# Side-chain replacements in a minibinder designed against TraB

The target was the conjugal transfer protein TraB from Streptomyces albidoflavus.

Target sequence: MSTDYSSVQRKLRILAKDMDNAAEDLAMMRRRMKADAGYALVTVDDLADANVSDSYVYLTGEVANQLGAAVTRVRDAQSAAEGGASAARAAGRVHRRKYGELHEIRTARTGSRGKTPKPGFFEE

Starting binder sequence: MDEFEKIIKEFDEKLEELEKKGENEEEKELNRIEGKALKGLRDKFEKIKKEEEKDIESFKKLGIKNLAKDLEKIKKEVEDSFIKIMKSLKDLVK

Folding the sequences together gives this model.
Amino acid sequence: MSTDYSSVQRKLRILAKDMDNAAEDLAMMRRRMKADAGYALVTVDDLADANVSDSYVYLTGEVANQLGAAVTRVRDAQSAAEGGASAARAAGRVHRRKYGELHEIRTARTGSRGKTPKPGFFEE
Amino acid sequence: MDEFEKIIKEFDEKLEELEKKGENEEEKELNRIEGKALKGLRDKFEKIKKEEEKDIESFKKLGIKNLAKDLEKIKKEVEDSFIKIMKSLKDLVK
Repeated sequence: MSTDYSSVQRKLRILAKDMDNAAEDLAMMRRRMKADAGYALVTVDDLADANVSDSYVYLTGEVANQLGAAVTRVRDAQSAAEGGASAARAAGRVHRRKYGELHEIRTARTGSRGKTPKPGFFEE
Repeated sequence: MDEFEKIIKEFDEKLEELEKKGENEEEKELNRIEGKALKGLRDKFEKIKKEEEKDIESFKKLGIKNLAKDLEKIKKEVEDSFIKIMKSLKDLVK
């Protein structure tokens, strides 16, 4: 019984942590992709300047759009991982609110239920 | 079968397993939460691969081989990151 509550809490905590780690990895990759895309765009601009044709100007714009879209799609994946971590943590809070007090009561029992109350700390 | 497609297949098998599991309501809710998070990431990565392949093919048809090569590099980095993340998430379910 208590292992079921603790197991659910542990699995949700691990899921949230792993989703946060994934989001961090995607953030690092996004920064690297932005640098690589910036380098590629400088190269395309140099070619366009050398040719002055409308075809190269069009291609420069299309390359910028496609590289920017690729970076944005990675940011979307990062956001999905962050959302997964947030959802796992929210589920953990709900689960604890619903079952946490019962779990503490069950794990605090040590045997027969005597009628002698234990001394409290200025209470009970 | 390349490594990206292999990982996608393994991930889809995992999602299918999650849909079938659950001996009690707590296990079913945990499986739903995990399945939703995993499916969200899997869908985003599949979209990334699909759109990158489309963009690369477009640039090859336009004859801009250096730019297609740059896009292939970005696609490879995304695929490597997906594989790393999915392997880590598979360890979660031990």

All structures and effects on binding described here are a model's predictions, presumably reasonable, and none was measured.

## Binder helices 2 and 3

Candidate 1, binder Leu38 to Lys (helix 2) with Glu77 to Phe (helix 3), was predicted to be unfavorable relative to the starting design, which served as the baseline. Neither binder could be placed reliably on the target, so no contacts explained the difference.

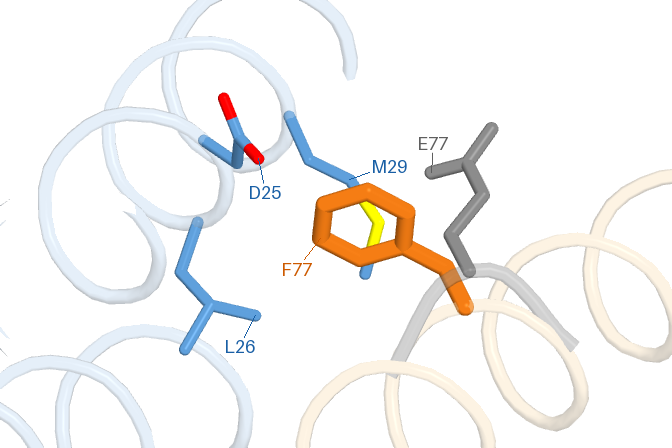
Glu77 to Phe near target Asp25, Leu26 and Met29, with the old binder laid onto the new pose (old side chain gray, new one orange, target residues blue). Throughout, dashed lines are the polar contacts of just the one model drawn; some don't hold up in repeat predictions, and the text doesn't count them.

For candidate 2, Leu41 to Lys with Phe59 to Lys, the predicted effect on binding was unfavorable. Both replacements put a charge in place of a hydrophobic side chain on helix 2. This may have removed useful nonpolar surface, but the binding mode remained uncertain.

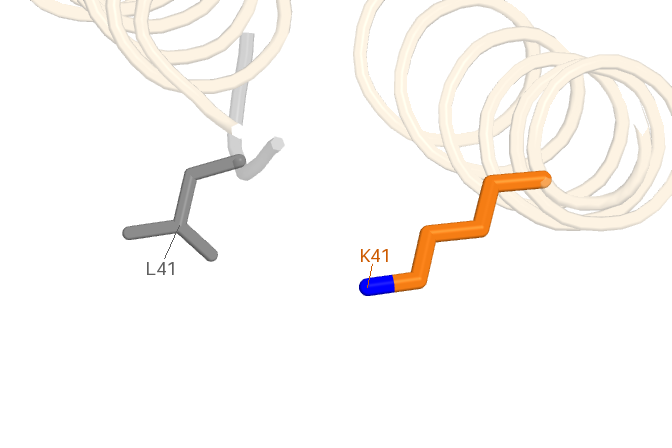
Leu41 to Lys, with the old binder laid onto the new pose and no target residue close enough to be drawn.

For binding to the target, candidate 3, Asp55 to Lys with Asp70 to Lys, was computed to be harmful. It reversed a charge on each of helices 2 and 3, again without yielding a trustworthy arrangement of the two chains.

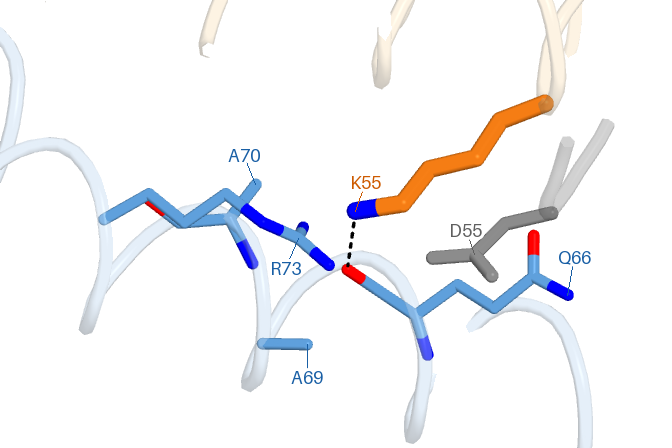
Asp55 to Lys with target Gln66, Ala69, Ala70 and Arg73.

In terms of predicted binding, candidate 4, Phe59 to Thr with Ile85 to Ala, was a step backward from the baseline. Both replacements shrank hydrophobic side chains, on helices 2 and 3 respectively. No dependable complex was available to show what this cost, and the starting design was retained.

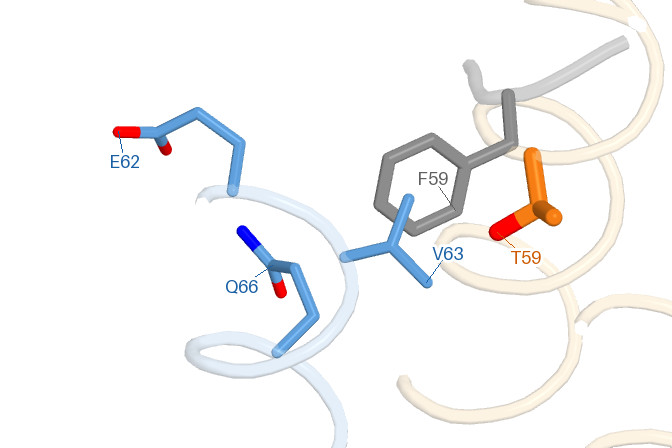
Phe59 to Thr with target Glu62, Val63 and Gln66.

Our calculations indicated that candidate 5, combining Glu23 to Lys, Ile33 to Val and Asp70 to Leu, strongly favored complex formation. A well-defined complex appeared for the first time. Binder Val33, on helix 2, rested against target Leu12 and Ala91, and binder Leu70, on helix 3, against target Asp36. Lys23, in a binder loop, made no persistent contact. Removing a carboxylate that would have faced target Asp36 plausibly relieved repulsion, although the replacements were not tested separately. All three entered the baseline.

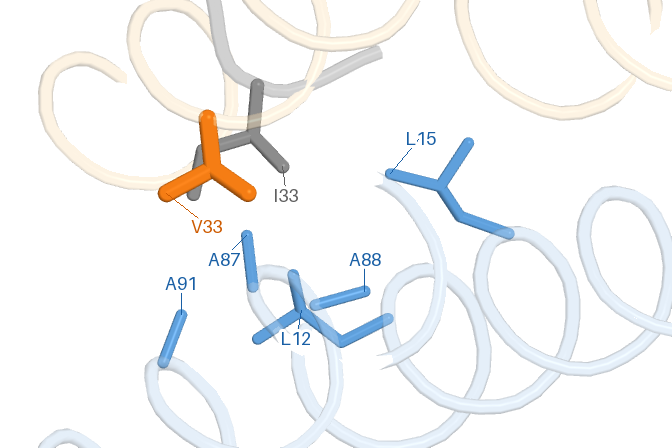
Ile33 to Val with target Leu12, Leu15, Ala87, Ala88 and Ala91.

## Contacts along the length of the target helices

Candidate 6, Glu52 to Asp with Leu62 to Ser and Leu70 to Ile, was predicted to be highly unfavorable. Binder Asp52 preserved the salt bridge to target Arg73. Ser62, at the end of binder helix 2, lost the leucine's slight contact with target Leu59, and binder Ile70 lay against target Ala40 instead of Asp36. Lost hydrophobic surface or a poor fit of the β-branched isoleucine could have contributed, but these modest changes did not clearly account for so large a decline.

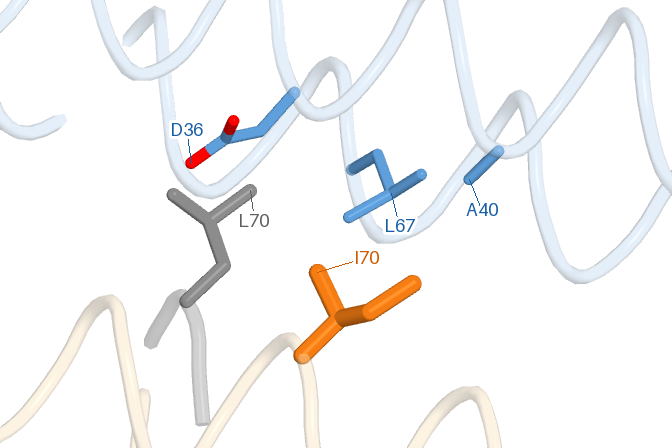
Leu70 to Ile with target Asp36, Ala40 and Leu67.

For candidate 7, Glu34 to Arg with Lys47 to Asp, both on helix 2, the predicted effect on binding was favorable. Binder Arg34 kept the contact with target Leu15 but brought a like charge near target Lys11, while binder Asp47 gave up the lysine's marginal contact with target Arg73. Local charges therefore did not explain the gain. It may have reflected better seating of helix 3, where binder Leu89 and Leu92 now met target Met19 and Asp18, respectively. Both replacements were carried forward.

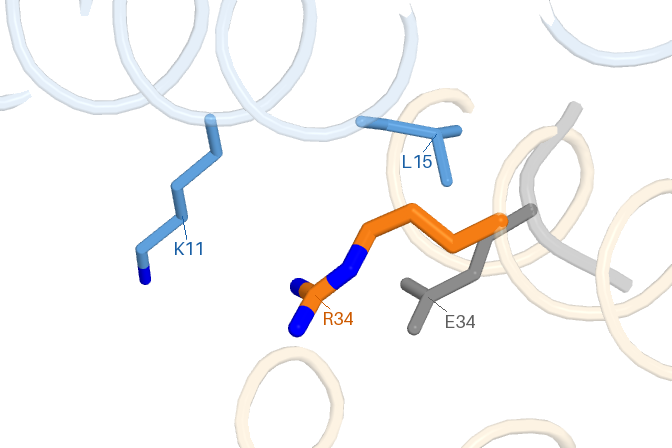
Glu34 to Arg with target Lys11 and Leu15.

For binding to the target, candidate 8, Phe45 to Pro with Glu77 to Ala, was computed to be very harmful. Binder Phe45 had leaned on target Leu26, and binder Glu77 had sat near the like charge of target Asp36. Afterward the binder could no longer be positioned with confidence. Proline lacks a backbone amide hydrogen and probably disrupted helix 2 as well as removing the aromatic contact, outweighing any relief of repulsion.

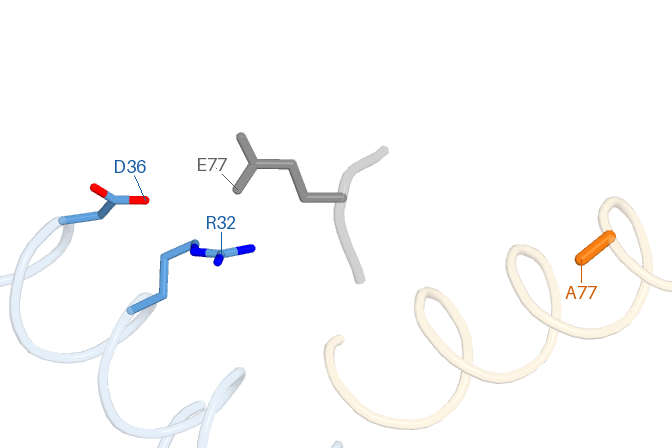
Glu77 to Ala near target Arg32 and Asp36, with the variant laid onto the earlier design's pose.

In terms of predicted binding, candidate 9, Ser81 to Leu with Lys94 to Asn, was an improvement over the baseline. On binder helix 3, Ser81 had reached only target Met29, whereas the leucine also covered target Asp25 and Leu26. At the binder's C terminus, Asn94 grazed target Lys11, where the lysine had made no lasting contact. Fuller burial of the leucine and methionine patch was the likelier cause, though it was not isolated. Both replacements joined the baseline.

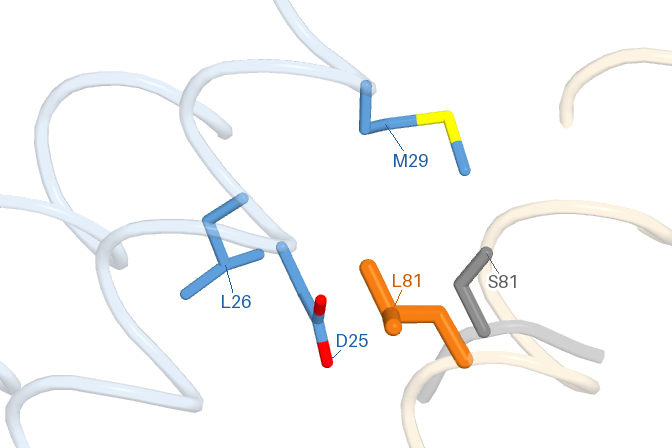
Ser81 to Leu with target Asp25, Leu26 and Met29.

## The surfaces around target Arg73 and Asp25

Our calculations indicated that candidate 10, Glu51 to Phe with Ser88 to Arg, disfavored complex formation. On binder helix 2, Glu51 had lain along target Arg73, but the phenylalanine met target Ala70 instead. On helix 3, Arg88 only brushed target Asp18, as the serine had. Salt bridges from binder Asp55 to target Arg73 and from binder Lys84 to target Asp25 disappeared, as did the contact of binder Val33 with target Leu12. These losses apparently outweighed gains that included a hydrogen bond from binder Asp55 to target Gln66.

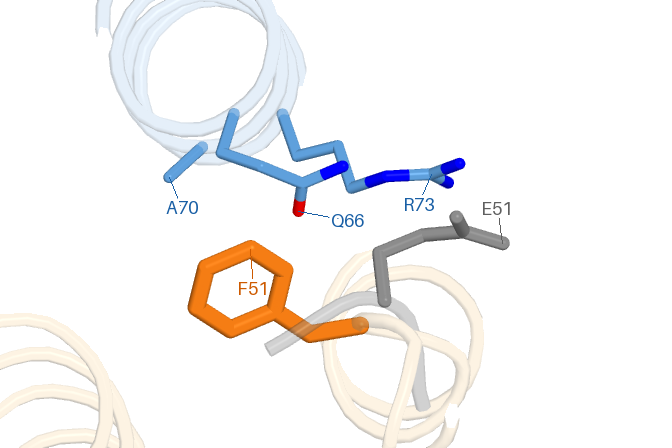
Glu51 to Phe with target Gln66, Ala70 and Arg73.

Candidate 11, Ala37 to Lys with Leu67 to Lys and Ile85 to Arg, was predicted to be highly unfavorable. Binder Ala37 had sat just within reach of target Leu15, Met19 and Gly84. Binder Leu67 had nestled among target Ala40, Val44 and Val63, and binder Ile85 against target Ala22. With long, charged side chains at these nonpolar sites, no credible complex remained. The cost of burying charge was a likely reason, although the share of each replacement was unknown.

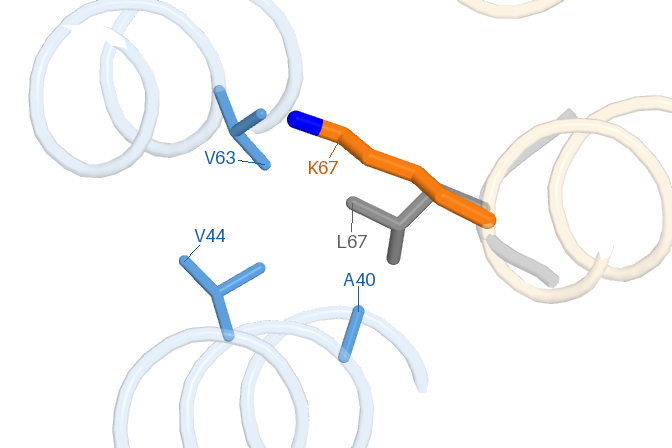
Leu67 to Lys near target Ala40, Val44 and Val63, with the variant laid onto the earlier design's pose.

For candidate 12, Val78 to Thr with Ser88 to Arg, both on helix 3, the predicted effect on binding was favorable. Binder Thr78, similar in shape to valine, stayed against target Met29. Binder Arg88 this time traded the serine's faint contact with target Asp18 for a salt bridge to target Asp25. Binder Phe82 and Ile85 also gained contact with target Leu26, and binder Phe45 with target Ala77, while binder Asp55 left target Gln66. Comparison with candidate 10 suggested that the arginine's value depended on the accompanying replacement. This pair was adopted into the baseline.

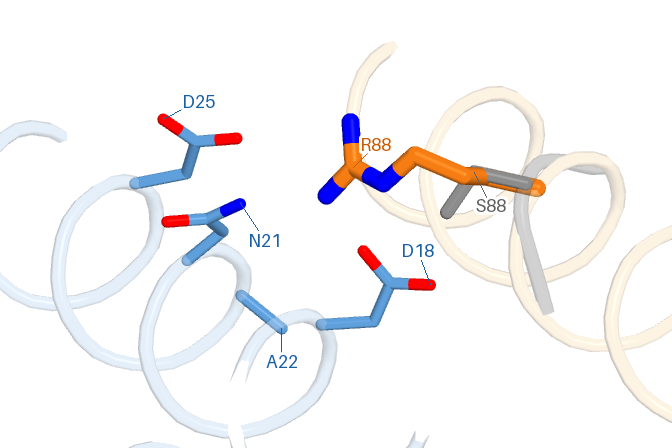
Ser88 to Arg with target Asp18, Asn21, Ala22 and Asp25.

For binding to the target, candidate 13, Asp55 to Thr with Leu62 to Lys, was computed to be harmful. Binder residue 55 exchanged its salt bridge to target Arg73 for a hydrogen bond to target Gln66. Binder Lys62 left the leucine's site on target Leu59, forming a hydrogen bond to target Tyr58 and a salt bridge to target Glu62. Binder Leu67 lost target Val44, and binder Ile74 took over from Leu70 against target Asp36. The new, probably exposed polar contacts seemed a poor exchange for the original ion pair and hydrophobic burial.

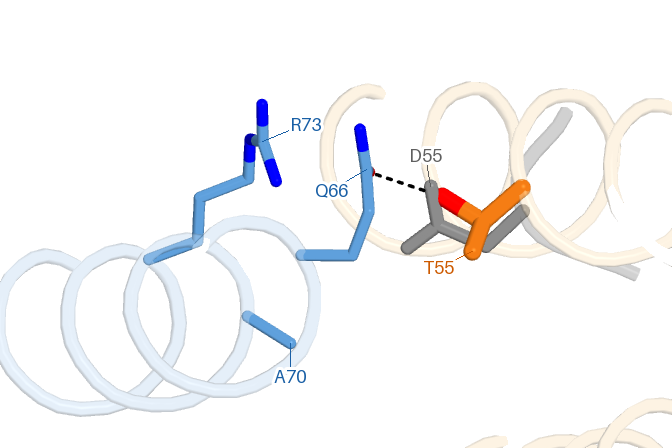
Asp55 to Thr with target Gln66, Ala70 and Arg73.

In terms of predicted binding, candidate 14, Glu51 to Phe with Ile64 to Leu, was neither a gain nor a loss. Binder Phe51 here remained against target Arg73, as the glutamate had. Leu64, in the loop between binder helices 2 and 3, kept the isoleucine's contact with target Leu59. The unchanged partners were consistent with the neutral result, and neither replacement was kept.

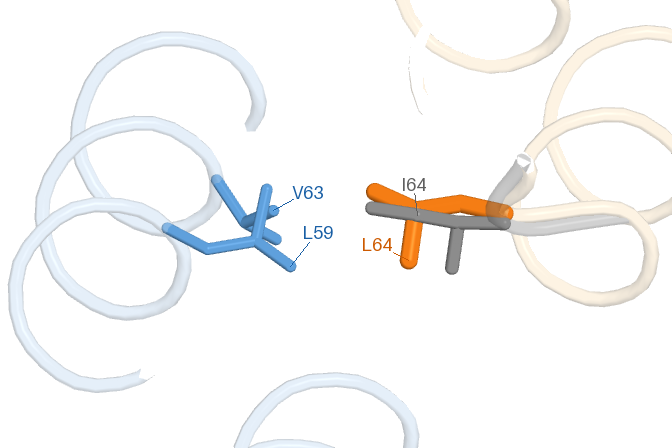
Ile64 to Leu with target Leu59 and Val63.

## The target's N-terminal helix

Our calculations indicated that candidate 15, Leu30 to Ser with Glu51 to Phe, disfavored complex formation. Early in binder helix 2, Leu30 had spanned target Val8, Lys11 and Leu12. The serine reached only Val8, although binder Arg34 took up the other two. Binder Phe51 moved to target Ala70, binder Ile48 lost target Arg73 and Val74, and the salt bridge from binder Asp55 to target Arg73 broke. As in candidate 10, disturbance around that arginine was a plausible cause.

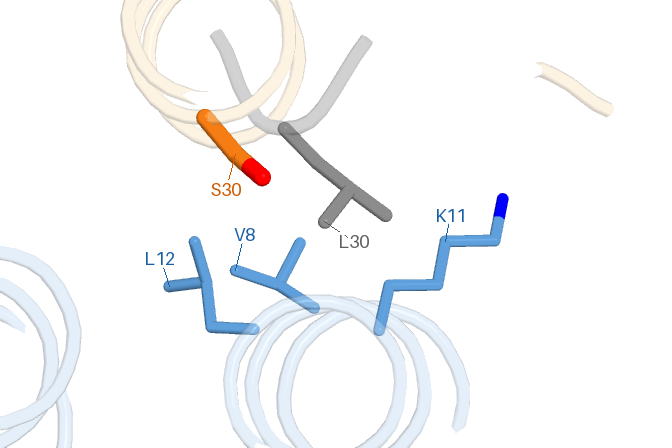
Leu30 to Ser with target Val8, Lys11 and Leu12.

Candidate 16, Glu13 to Lys with Leu30 to Ser, was predicted to have essentially no effect. Residue 13, on binder helix 1, did not engage the target in either form. Binder Ser30 again touched only target Val8, with binder Arg34 covering target Lys11 and Leu12. Binder Leu38 gained target Leu15, while binder Leu89 lost target Met19. Neighbors thus appeared to compensate for the smaller side chain, pointing to Phe51 as the likelier liability in candidate 15. The baseline was unchanged.

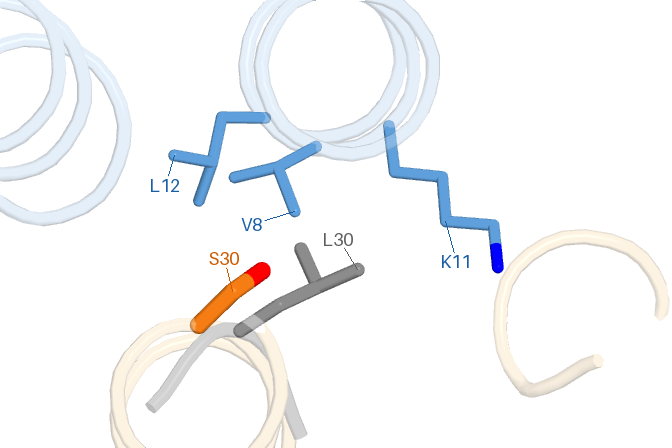
Leu30 to Ser, as modelled in candidate 16, with target Val8, Lys11 and Leu12.

## The center of the interface near target Leu26

For candidate 17, Phe45 to Gln with Leu81 to Phe, the predicted effect on binding was strongly unfavorable. Binder Phe45 had bridged target Leu26 and Ala77, and binder Leu81 had covered target Asp25, Leu26 and Met29. The variant had no well-defined position on the target. Glutamine suits helices, so this result, together with candidate 8, suggested a need for the hydrophobic ring itself at position 45. Crowding by Phe81 was an equally untested explanation.

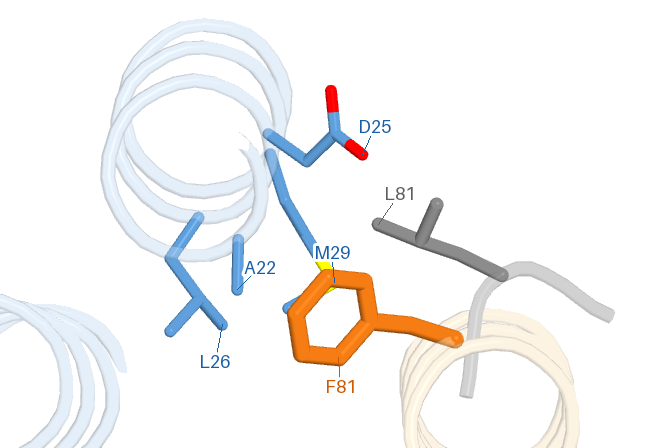
Leu81 to Phe with target Ala22, Asp25, Leu26 and Met29.

For binding to the target, candidate 18, Leu30 to Tyr with Ile85 to Tyr, was computed to be harmful. Binder Tyr30 kept target Lys11 and Leu12 but lost Val8. Binder Tyr85 retained target Ala22 and gave up Leu26, forming hydrogen bonds to target Asp25 and the backbone of target Asn21. Binder Glu77 gained a salt bridge to target Arg32, but binder Leu41 and Phe45 both lost target Ala77, and binder Leu67 lost target Val44. The bulky rings may have pried the helices away from their nonpolar contacts.

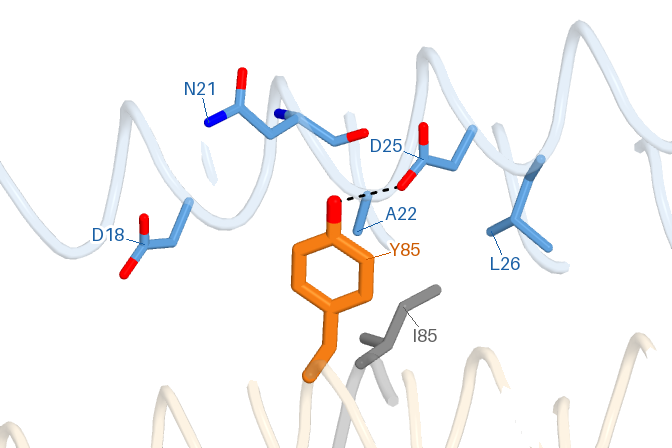
Ile85 to Tyr with target Asp18, Asn21, Ala22, Asp25 and Leu26.

## The complete interface

The best design overall was candidate 12, which accumulated the replacements of candidates 5, 7, 9 and 12. It had a confidently modelled interface and was predicted to bind far better than the starting design.

Final binder sequence: MDEFEKIIKEFDEKLEELEKKGKNEEEKELNRVRGKALKGLRDKFEDIKKEEEKDIESFKKLGIKNLAKLLEKIKKETEDLFIKIMKRLKDLVN

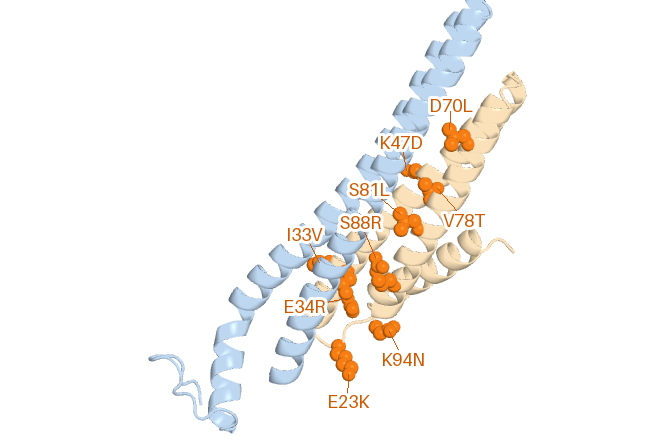
The whole final complex, with the target pale blue, the binder pale orange and side chains that differ from the start as orange spheres.

The predictions favored a long hydrophobic stripe on binder helices 2 and 3. At its center, binder Phe45, Leu81, Phe82 and Ile85 surrounded target Leu26, and binder Leu41 met target Met19, Ala77 and Ala81. At one end, binder Phe59, Leu62, Ile64 and Leu67 covered the target patch formed by Ala40, Val44, Leu59 and Val63, with uncharged binder Leu70 beside target Asp36. At the other, binder Val33 met target Ala91, and binder Leu89 and Leu92 lay along target Ile14, Asp18 and Met19. Binder position 30 appeared to tolerate a smaller side chain.

Along the edges, the predictions favored complementary charges: an acid at binder position 55 for target Arg73, and basic residues at 84 and 88 for target Asp25. They disfavored designs with charges at nonpolar binder sites such as 37, 67 and 85, proline or glutamine at 45, or aromatic rings at 81 and 85. Phenylalanine at 51 was at best neutral, and added polar contacts did not appear to repay lost hydrophobic ones. Because every candidate combined replacements, these preferences remained inferences about individual positions.